Engineer: What surface of the target does this binder cover?

Analyst: A largely helical, methionine-rich patch on a sterol-binding protein from Saprospirales, with a loop and a strand at its edges. The binder is a nanobody. All structures and binding effects here are computed rather than measured, and may be mistaken.

Engineer: The target sequence is: MTFEEFKAGVEKAGAKAPNLGKSLKLNLDEGTIHIDMTGDNGAVVTEEDKEADTVVTTNVDTLDQLRTGQLNPMMAMMGGKVKIKGDMGLAMKLQGLLS

The starting nanobody is: QVQLVESGGGLVQPGGSLRLSCAASGFEDSGLPIDEMGWFRQAPGQGLEAVAAIDVRSGRTYYADSVKGRFTISRDNSKNTLYLQMNSLRAEDTAVYYCAAGTSSYDYGGIYILYWGQGTLVTVSS

Numbering runs sequentially along each chain, with no antibody scheme. How do they meet?

Analyst: The binder's framework residues Phe40, Leu48, Ala50 and Trp116 cover target Met74, Met77, Met78 and Met88. Binder Leu48 and Gln42 hydrogen-bond to the target backbone at Ile84 and Gly86. The variable CDR loops reach target Asn72, Pro73, Met75 and Gln95, among others.

Engineer: That design is our first reference. Is the Gly102Glu candidate a stronger or weaker binder?

Analyst: Much stronger, as predicted, and it becomes the reference. Glycine at this CDR3 position only grazes target Met74. Glutamate lies against Pro73 and Met74 and hydrogen-bonds to Asn72 and the Met74 backbone, while binder Glu36 gives up its bond to Asn72. The new carboxylate probably anchors CDR3 at a polar spot on this greasy surface.

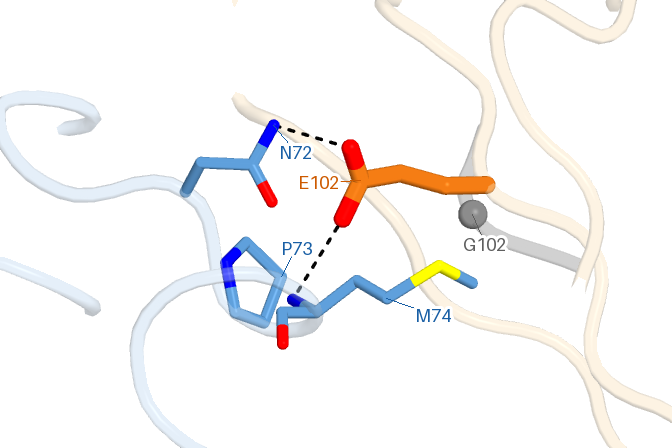
Gly102Glu, with the old side chain gray, the new one orange, and target Asn72, Pro73 and Met74 blue. The close-ups each come from a single predicted structure, whose polar contacts are dashed; the discussion ignores those that don't recur across predictions.

Engineer: Classify Tyr62Phe with Glu102His: enhancing, neutral or detrimental for affinity?

Analyst: Strongly detrimental in the prediction. Histidine still bonds to target Asn72 but loses Met74, including the backbone bond, and Phe62 in CDR2 largely withdraws from target Met78. Histidine may be a poor stand-in for the carboxylate, though either substitution could contribute.

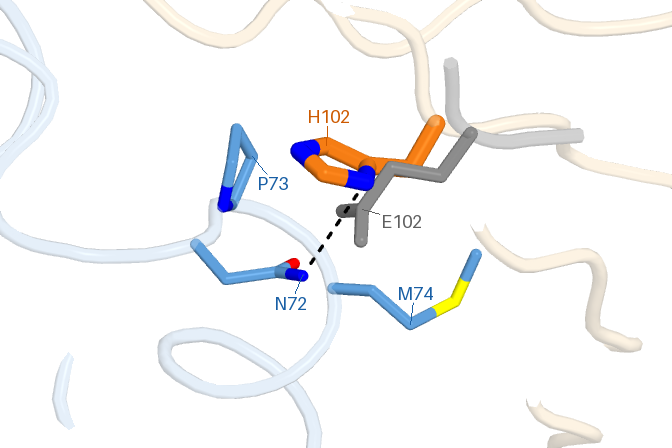
Glu102His beside target Asn72, Pro73 and Met74.

Engineer: Tell me plainly whether Tyr112Asn helps or harms binding.

Analyst: It harms predicted binding. This CDR3 tyrosine spans target Leu71, Asn72 and Pro73, and its backbone hydrogen-bonds to Gln95. Asparagine loses Leu71 and that bond, which suggests a small polar side chain seats the loop less well.

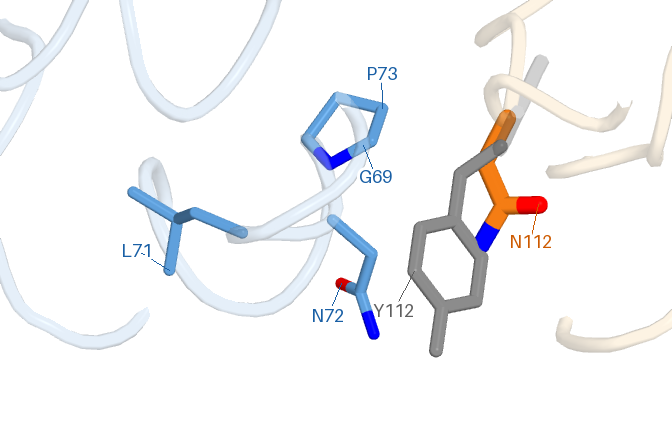
Tyr112Asn with target Gly69, Leu71, Asn72 and Pro73.

Engineer: Is Ala53Arg with Leu114Asp stronger or weaker than the reference?

Analyst: Far weaker by prediction, with no reliable placement on the target. In the reference, CDR2's Ala53 meets target Met78, and CDR3's Leu114 covers target Pro73 and Met74. Burying charges against those nonpolar residues is probably costly, but the effects cannot be separated.

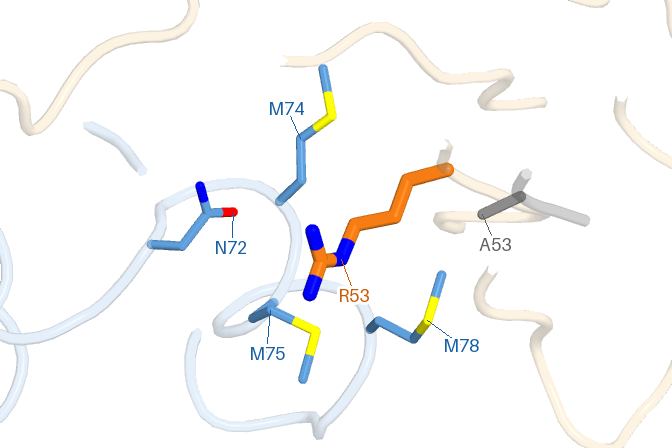
Ala53Arg near target Met74, Met75 and Met78.

Engineer: How would you classify Tyr112Arg plus Leu114Arg?

Analyst: Severely detrimental to computed affinity, and no dependable complex emerges. Both original side chains lie against target Pro73 while their backbones bond to Gln95. Long, positive side chains so close together may disrupt that arrangement.

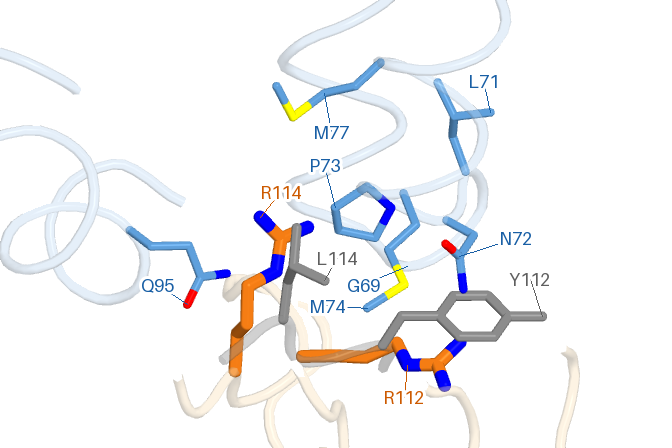
Leu114Arg and Tyr112Arg with target Leu71, Pro73, Met74 and Gln95.

Engineer: Do Gly38Leu, Ile111Thr and Leu114Val together help or harm?

Analyst: They are predicted to harm. Leu38 in CDR1 gains contact with target Met74 and Met78, but Val114 loses the backbone bond to Gln95, and Thr111 in CDR3 loses a faint touch on target Arg67 and Gly69. Binder Glu102 also slips off Pro73. The added bulk may unsettle its neighbours, though no substitution is isolated.

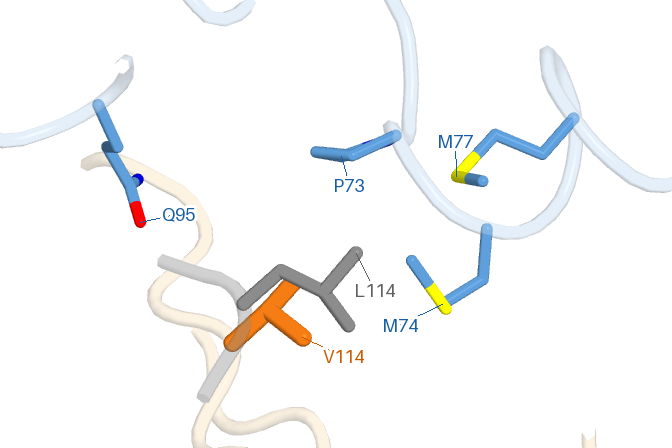
Leu114Val with target Pro73, Met74, Met77 and Gln95.

Engineer: Stronger or weaker with Tyr62Arg, Glu102Met and Tyr112Leu?

Analyst: Weaker, as modelled. Arg62 reaches target Met75 as well as Met78, and Met102 still fits against target Asn72, Pro73 and Met74, but without glutamate's hydrogen bonds. Binder positions 112 and 114 also lose their bonds to Gln95. Nonpolar contact apparently does not make up for those polar links.

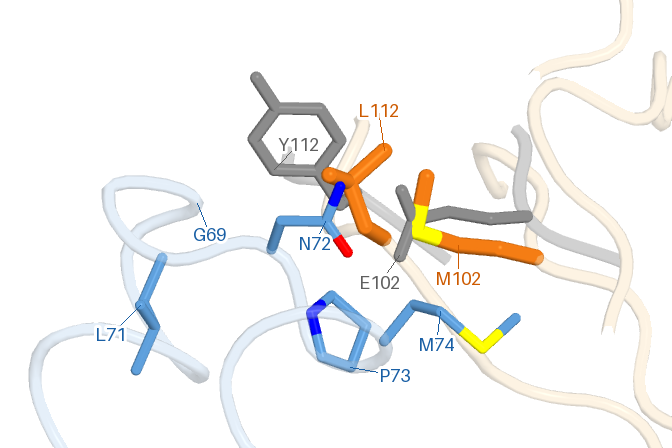
Tyr112Leu and Glu102Met with target Leu71, Asn72, Pro73 and Met74.

Engineer: Classify the combination of Ala53Gly, Ala100Glu and Ile111Asn.

Analyst: Highly detrimental, the prediction says. Gly53 gives up target Met78, while Glu100 and Asn111 in CDR3 only skim the surface. Binder Glu102 and Leu114 lose their close fit against target Met74, and Trp116 leaves Met77. A charge beside the methionines is one plausible cause.

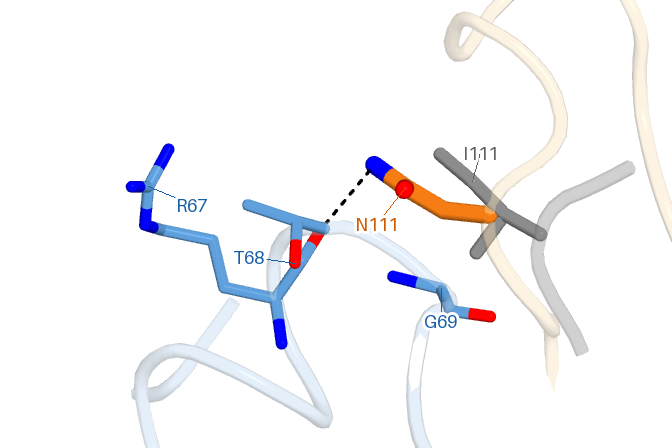
Ile111Asn near target Arg67, Thr68 and Gly69.

Engineer: Does Glu102Gly with Tyr112Phe help or harm?

Analyst: It harms expected binding greatly. Returning to glycine removes position 102's bonds to target Asn72 and the Met74 backbone. Phe112 keeps the ring contacts and adds target Gly69, but lacks the Gln95 bond here. Undoing the earlier gain could account for much of the drop.

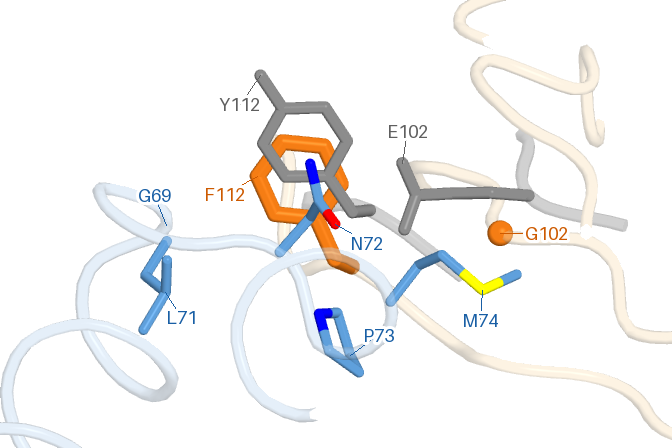
Tyr112Phe and Glu102Gly with target Gly69, Asn72, Pro73 and Met74.

Engineer: Is Glu102Asp with Tyr112Gly a stronger or weaker binder?

Analyst: Weaker in the prediction, and the binder shifts position. Aspartate touches target Pro73 but makes none of glutamate's hydrogen bonds, while Gly112 nearly leaves the surface and the backbone bonds to Gln95 disappear. Aspartate keeps the charge on a shorter arm, so reach may matter, although losing the ring confounds that reading.

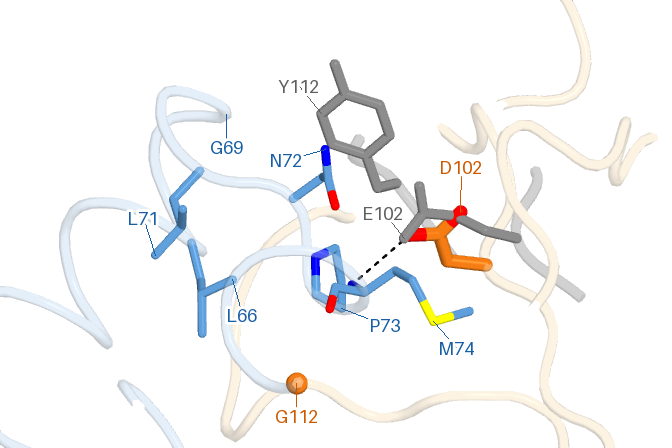
Glu102Asp and Tyr112Gly with target Leu71, Asn72, Pro73 and Met74.

Engineer: Ala101Phe with Tyr112Leu: enhancing, neutral or detrimental?

Analyst: About neutral for predicted affinity, so the reference stays. Ala101 in CDR3 hardly reaches target Met74, and phenylalanine finds no lasting contact. Leu112 loses target Leu71 and Asn72 but retains Pro73 and the backbone bond to Gln95. Asparagine lost that bond, so holding the backbone in place may matter more than having a ring.

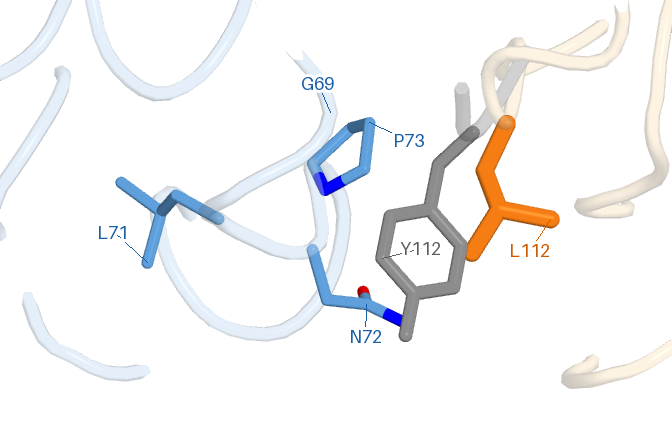
Tyr112Leu beside target Gly69, Leu71, Asn72 and Pro73.

Engineer: Plainly, do Glu36Tyr, Met37Glu and Glu102Gly help or harm?

Analyst: They harm modelled binding. In CDR1, Tyr36 extends from target Met74 to Asn72 and Met75, while position 37 stays marginal. Gly102 again forfeits the glutamate's bonds, which probably outweighs anything the tyrosine adds.

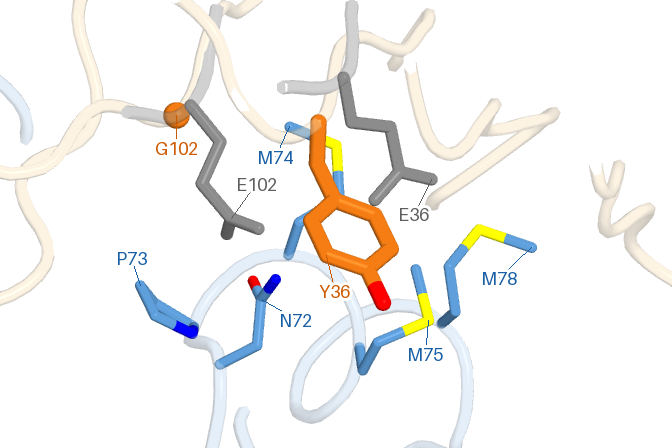
Glu36Tyr and Glu102Gly with target Asn72, Pro73, Met74 and Met75.

Engineer: Is the candidate with Gly38Leu, Glu102Tyr and Tyr112Val stronger or weaker?

Analyst: It is expected to be far weaker, and its placement is too uncertain to read contacts from. Larger residues at 38 and 102 might crowd target Met74, and both the carboxylate and the ring that covered target Leu71 are gone.

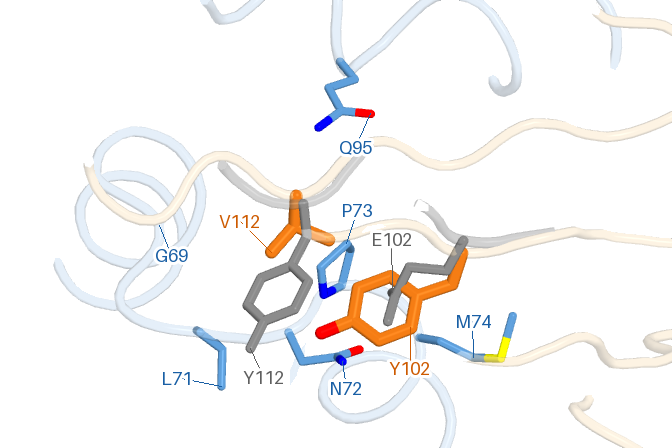
Tyr112Val and Glu102Tyr laid onto the earlier design's pose, with target Asn72, Pro73, Met74 and Gln95.

Engineer: Classify the effect of Tyr62Ile with Ala100Glu.

Analyst: Very detrimental as computed, with no credible bound arrangement. In the reference, Tyr62 rests on target Met78 and Ala100 sits just at Met74. Glu100 again accompanies a large loss, consistent with charge being unwelcome there, but it never appears alone.

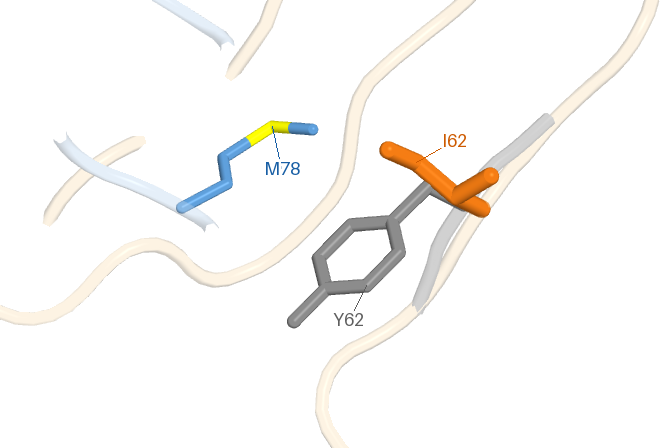
Tyr62Ile laid onto the earlier design's pose, with target Met78.

Engineer: Tell me whether Glu36Leu with Ile113Tyr helps or harms.

Analyst: It helps predicted binding, and both join Glu102 in the new reference. Leu36 adds target Met75 to the existing Met74 contact, and Tyr113 in CDR3 settles against target Gln95, which isoleucine only brushed. Glu36 had already lost its bond to Asn72, so a nonpolar residue plausibly suits those methionines better. Either substitution could supply the gain.

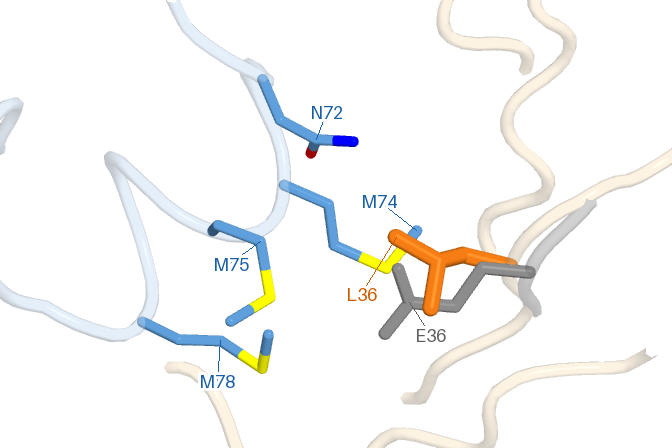
Glu36Leu with target Asn72, Met74, Met75 and Met78.

Engineer: Against that reference, is Glu102Phe with Tyr113His stronger or weaker?

Analyst: Much weaker by prediction, and no trustworthy complex forms. Phenylalanine cannot make glutamate's bonds to target Asn72 and the Met74 backbone, which is the likelier problem, though histidine also replaces the tyrosine lying against Gln95.

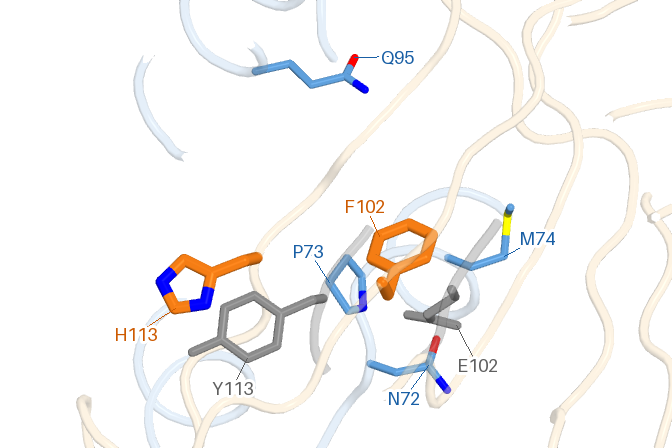
Glu102Phe and Tyr113His with target Asn72, Pro73, Met74 and Gln95.

Engineer: Is Leu36Val alone enhancing, neutral or detrimental?

Analyst: Sharply detrimental to modelled affinity. Valine keeps target Met74 but falls short of Met75. Both side chains are nonpolar, so length or branching seems to matter, although the lost contact hardly explains so large a drop.

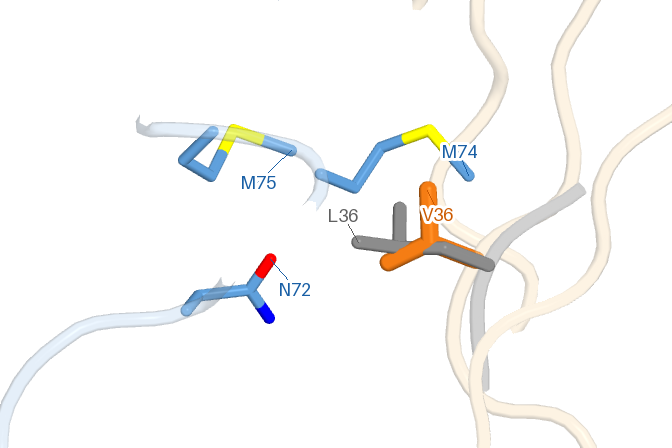
Leu36Val beside target Asn72, Met74 and Met75.

Engineer: Do Gly38Arg, Ala100Arg and Tyr112Asn help or harm?

Analyst: They are predicted to harm badly, leaving the binder without a convincing position. Gly38 and Ala100 are tiny residues bordering target Met74, where arginines probably find neither room nor a charge partner. Asn112 was also unfavorable by itself.

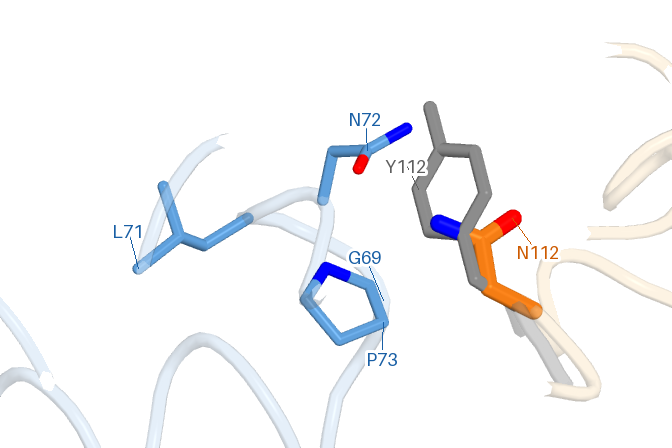
Tyr112Asn laid onto the earlier design's pose, with target Gly69, Leu71, Asn72 and Pro73.

Engineer: Stronger or weaker with Gly38Ala, Tyr112Phe and Tyr113Arg?

Analyst: Stronger in the prediction, and all three are carried forward. Ala38 closes onto target Met74, as does binder Ala100. Phe112 preserves tyrosine's contacts and the backbone bond to Gln95, so the hydroxyl looks dispensable, while Arg113 only grazes Gln95. A snugger fit around Met74 is a reasonable explanation, but no substitution can be credited alone.

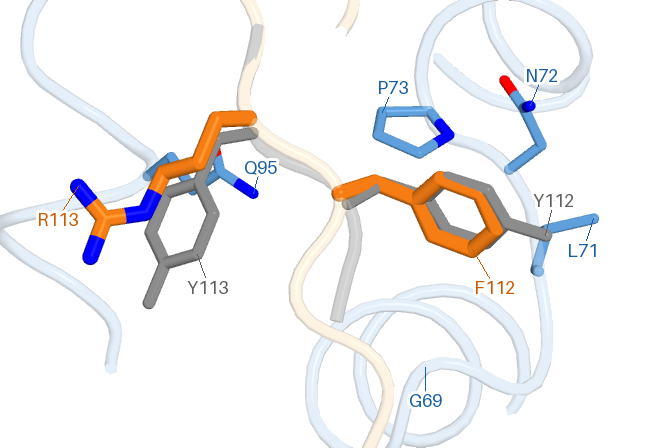
Tyr112Phe and Tyr113Arg with target Leu71, Asn72, Pro73 and Gln95.

Engineer: Which design comes out best overall?

Analyst: That one, with a confidently modelled interface and far better predicted binding than the start. It carries Glu36Leu, Gly38Ala, Gly102Glu, Tyr112Phe and Ile113Arg.

Its sequence is: QVQLVESGGGLVQPGGSLRLSCAASGFEDSGLPIDLMAWFRQAPGQGLEAVAAIDVRSGRTYYADSVKGRFTISRDNSKNTLYLQMNSLRAEDTAVYYCAAETSSYDYGGIFRLYWGQGTLVTVSS

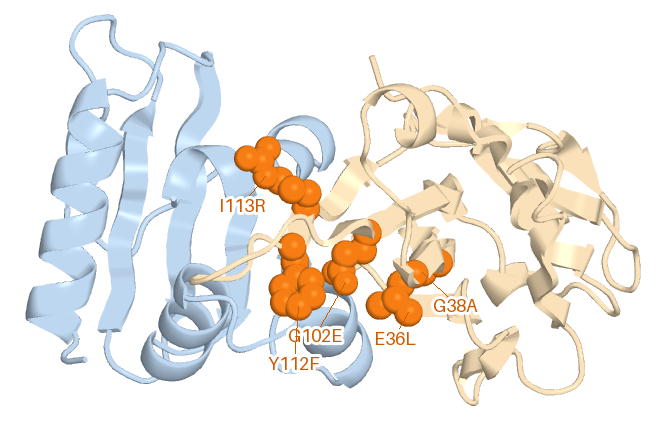
The whole final complex, with the target pale blue, the binder pale orange and side chains that differ from the start as orange spheres.

Engineer: So what does this target want from a binder?

Analyst: The predictions favor a close nonpolar fit around its methionines, secured by hydrogen bonds. The clearest preference is glutamate at binder position 102, bonding to target Asn72 and the Met74 backbone. Around Met74 they favor leucine at binder positions 36 and 114 and small residues such as alanine at 38 and 100. Position 112 suits an aromatic ring, or possibly leucine, over target Pro73, with the backbones of 112 and 114 bonding to Gln95. The unchanged binder residues Phe40, Leu48, Ala50, Ala53, Tyr62 and Trp116 cover much of the remaining patch.

The predictions disfavor replacing Glu102, shortening Leu36 to valine and putting asparagine at 112. With less certainty, because those substitutions come in combinations, they also argue against bulk at 38 and charge at 53, 100 or 114.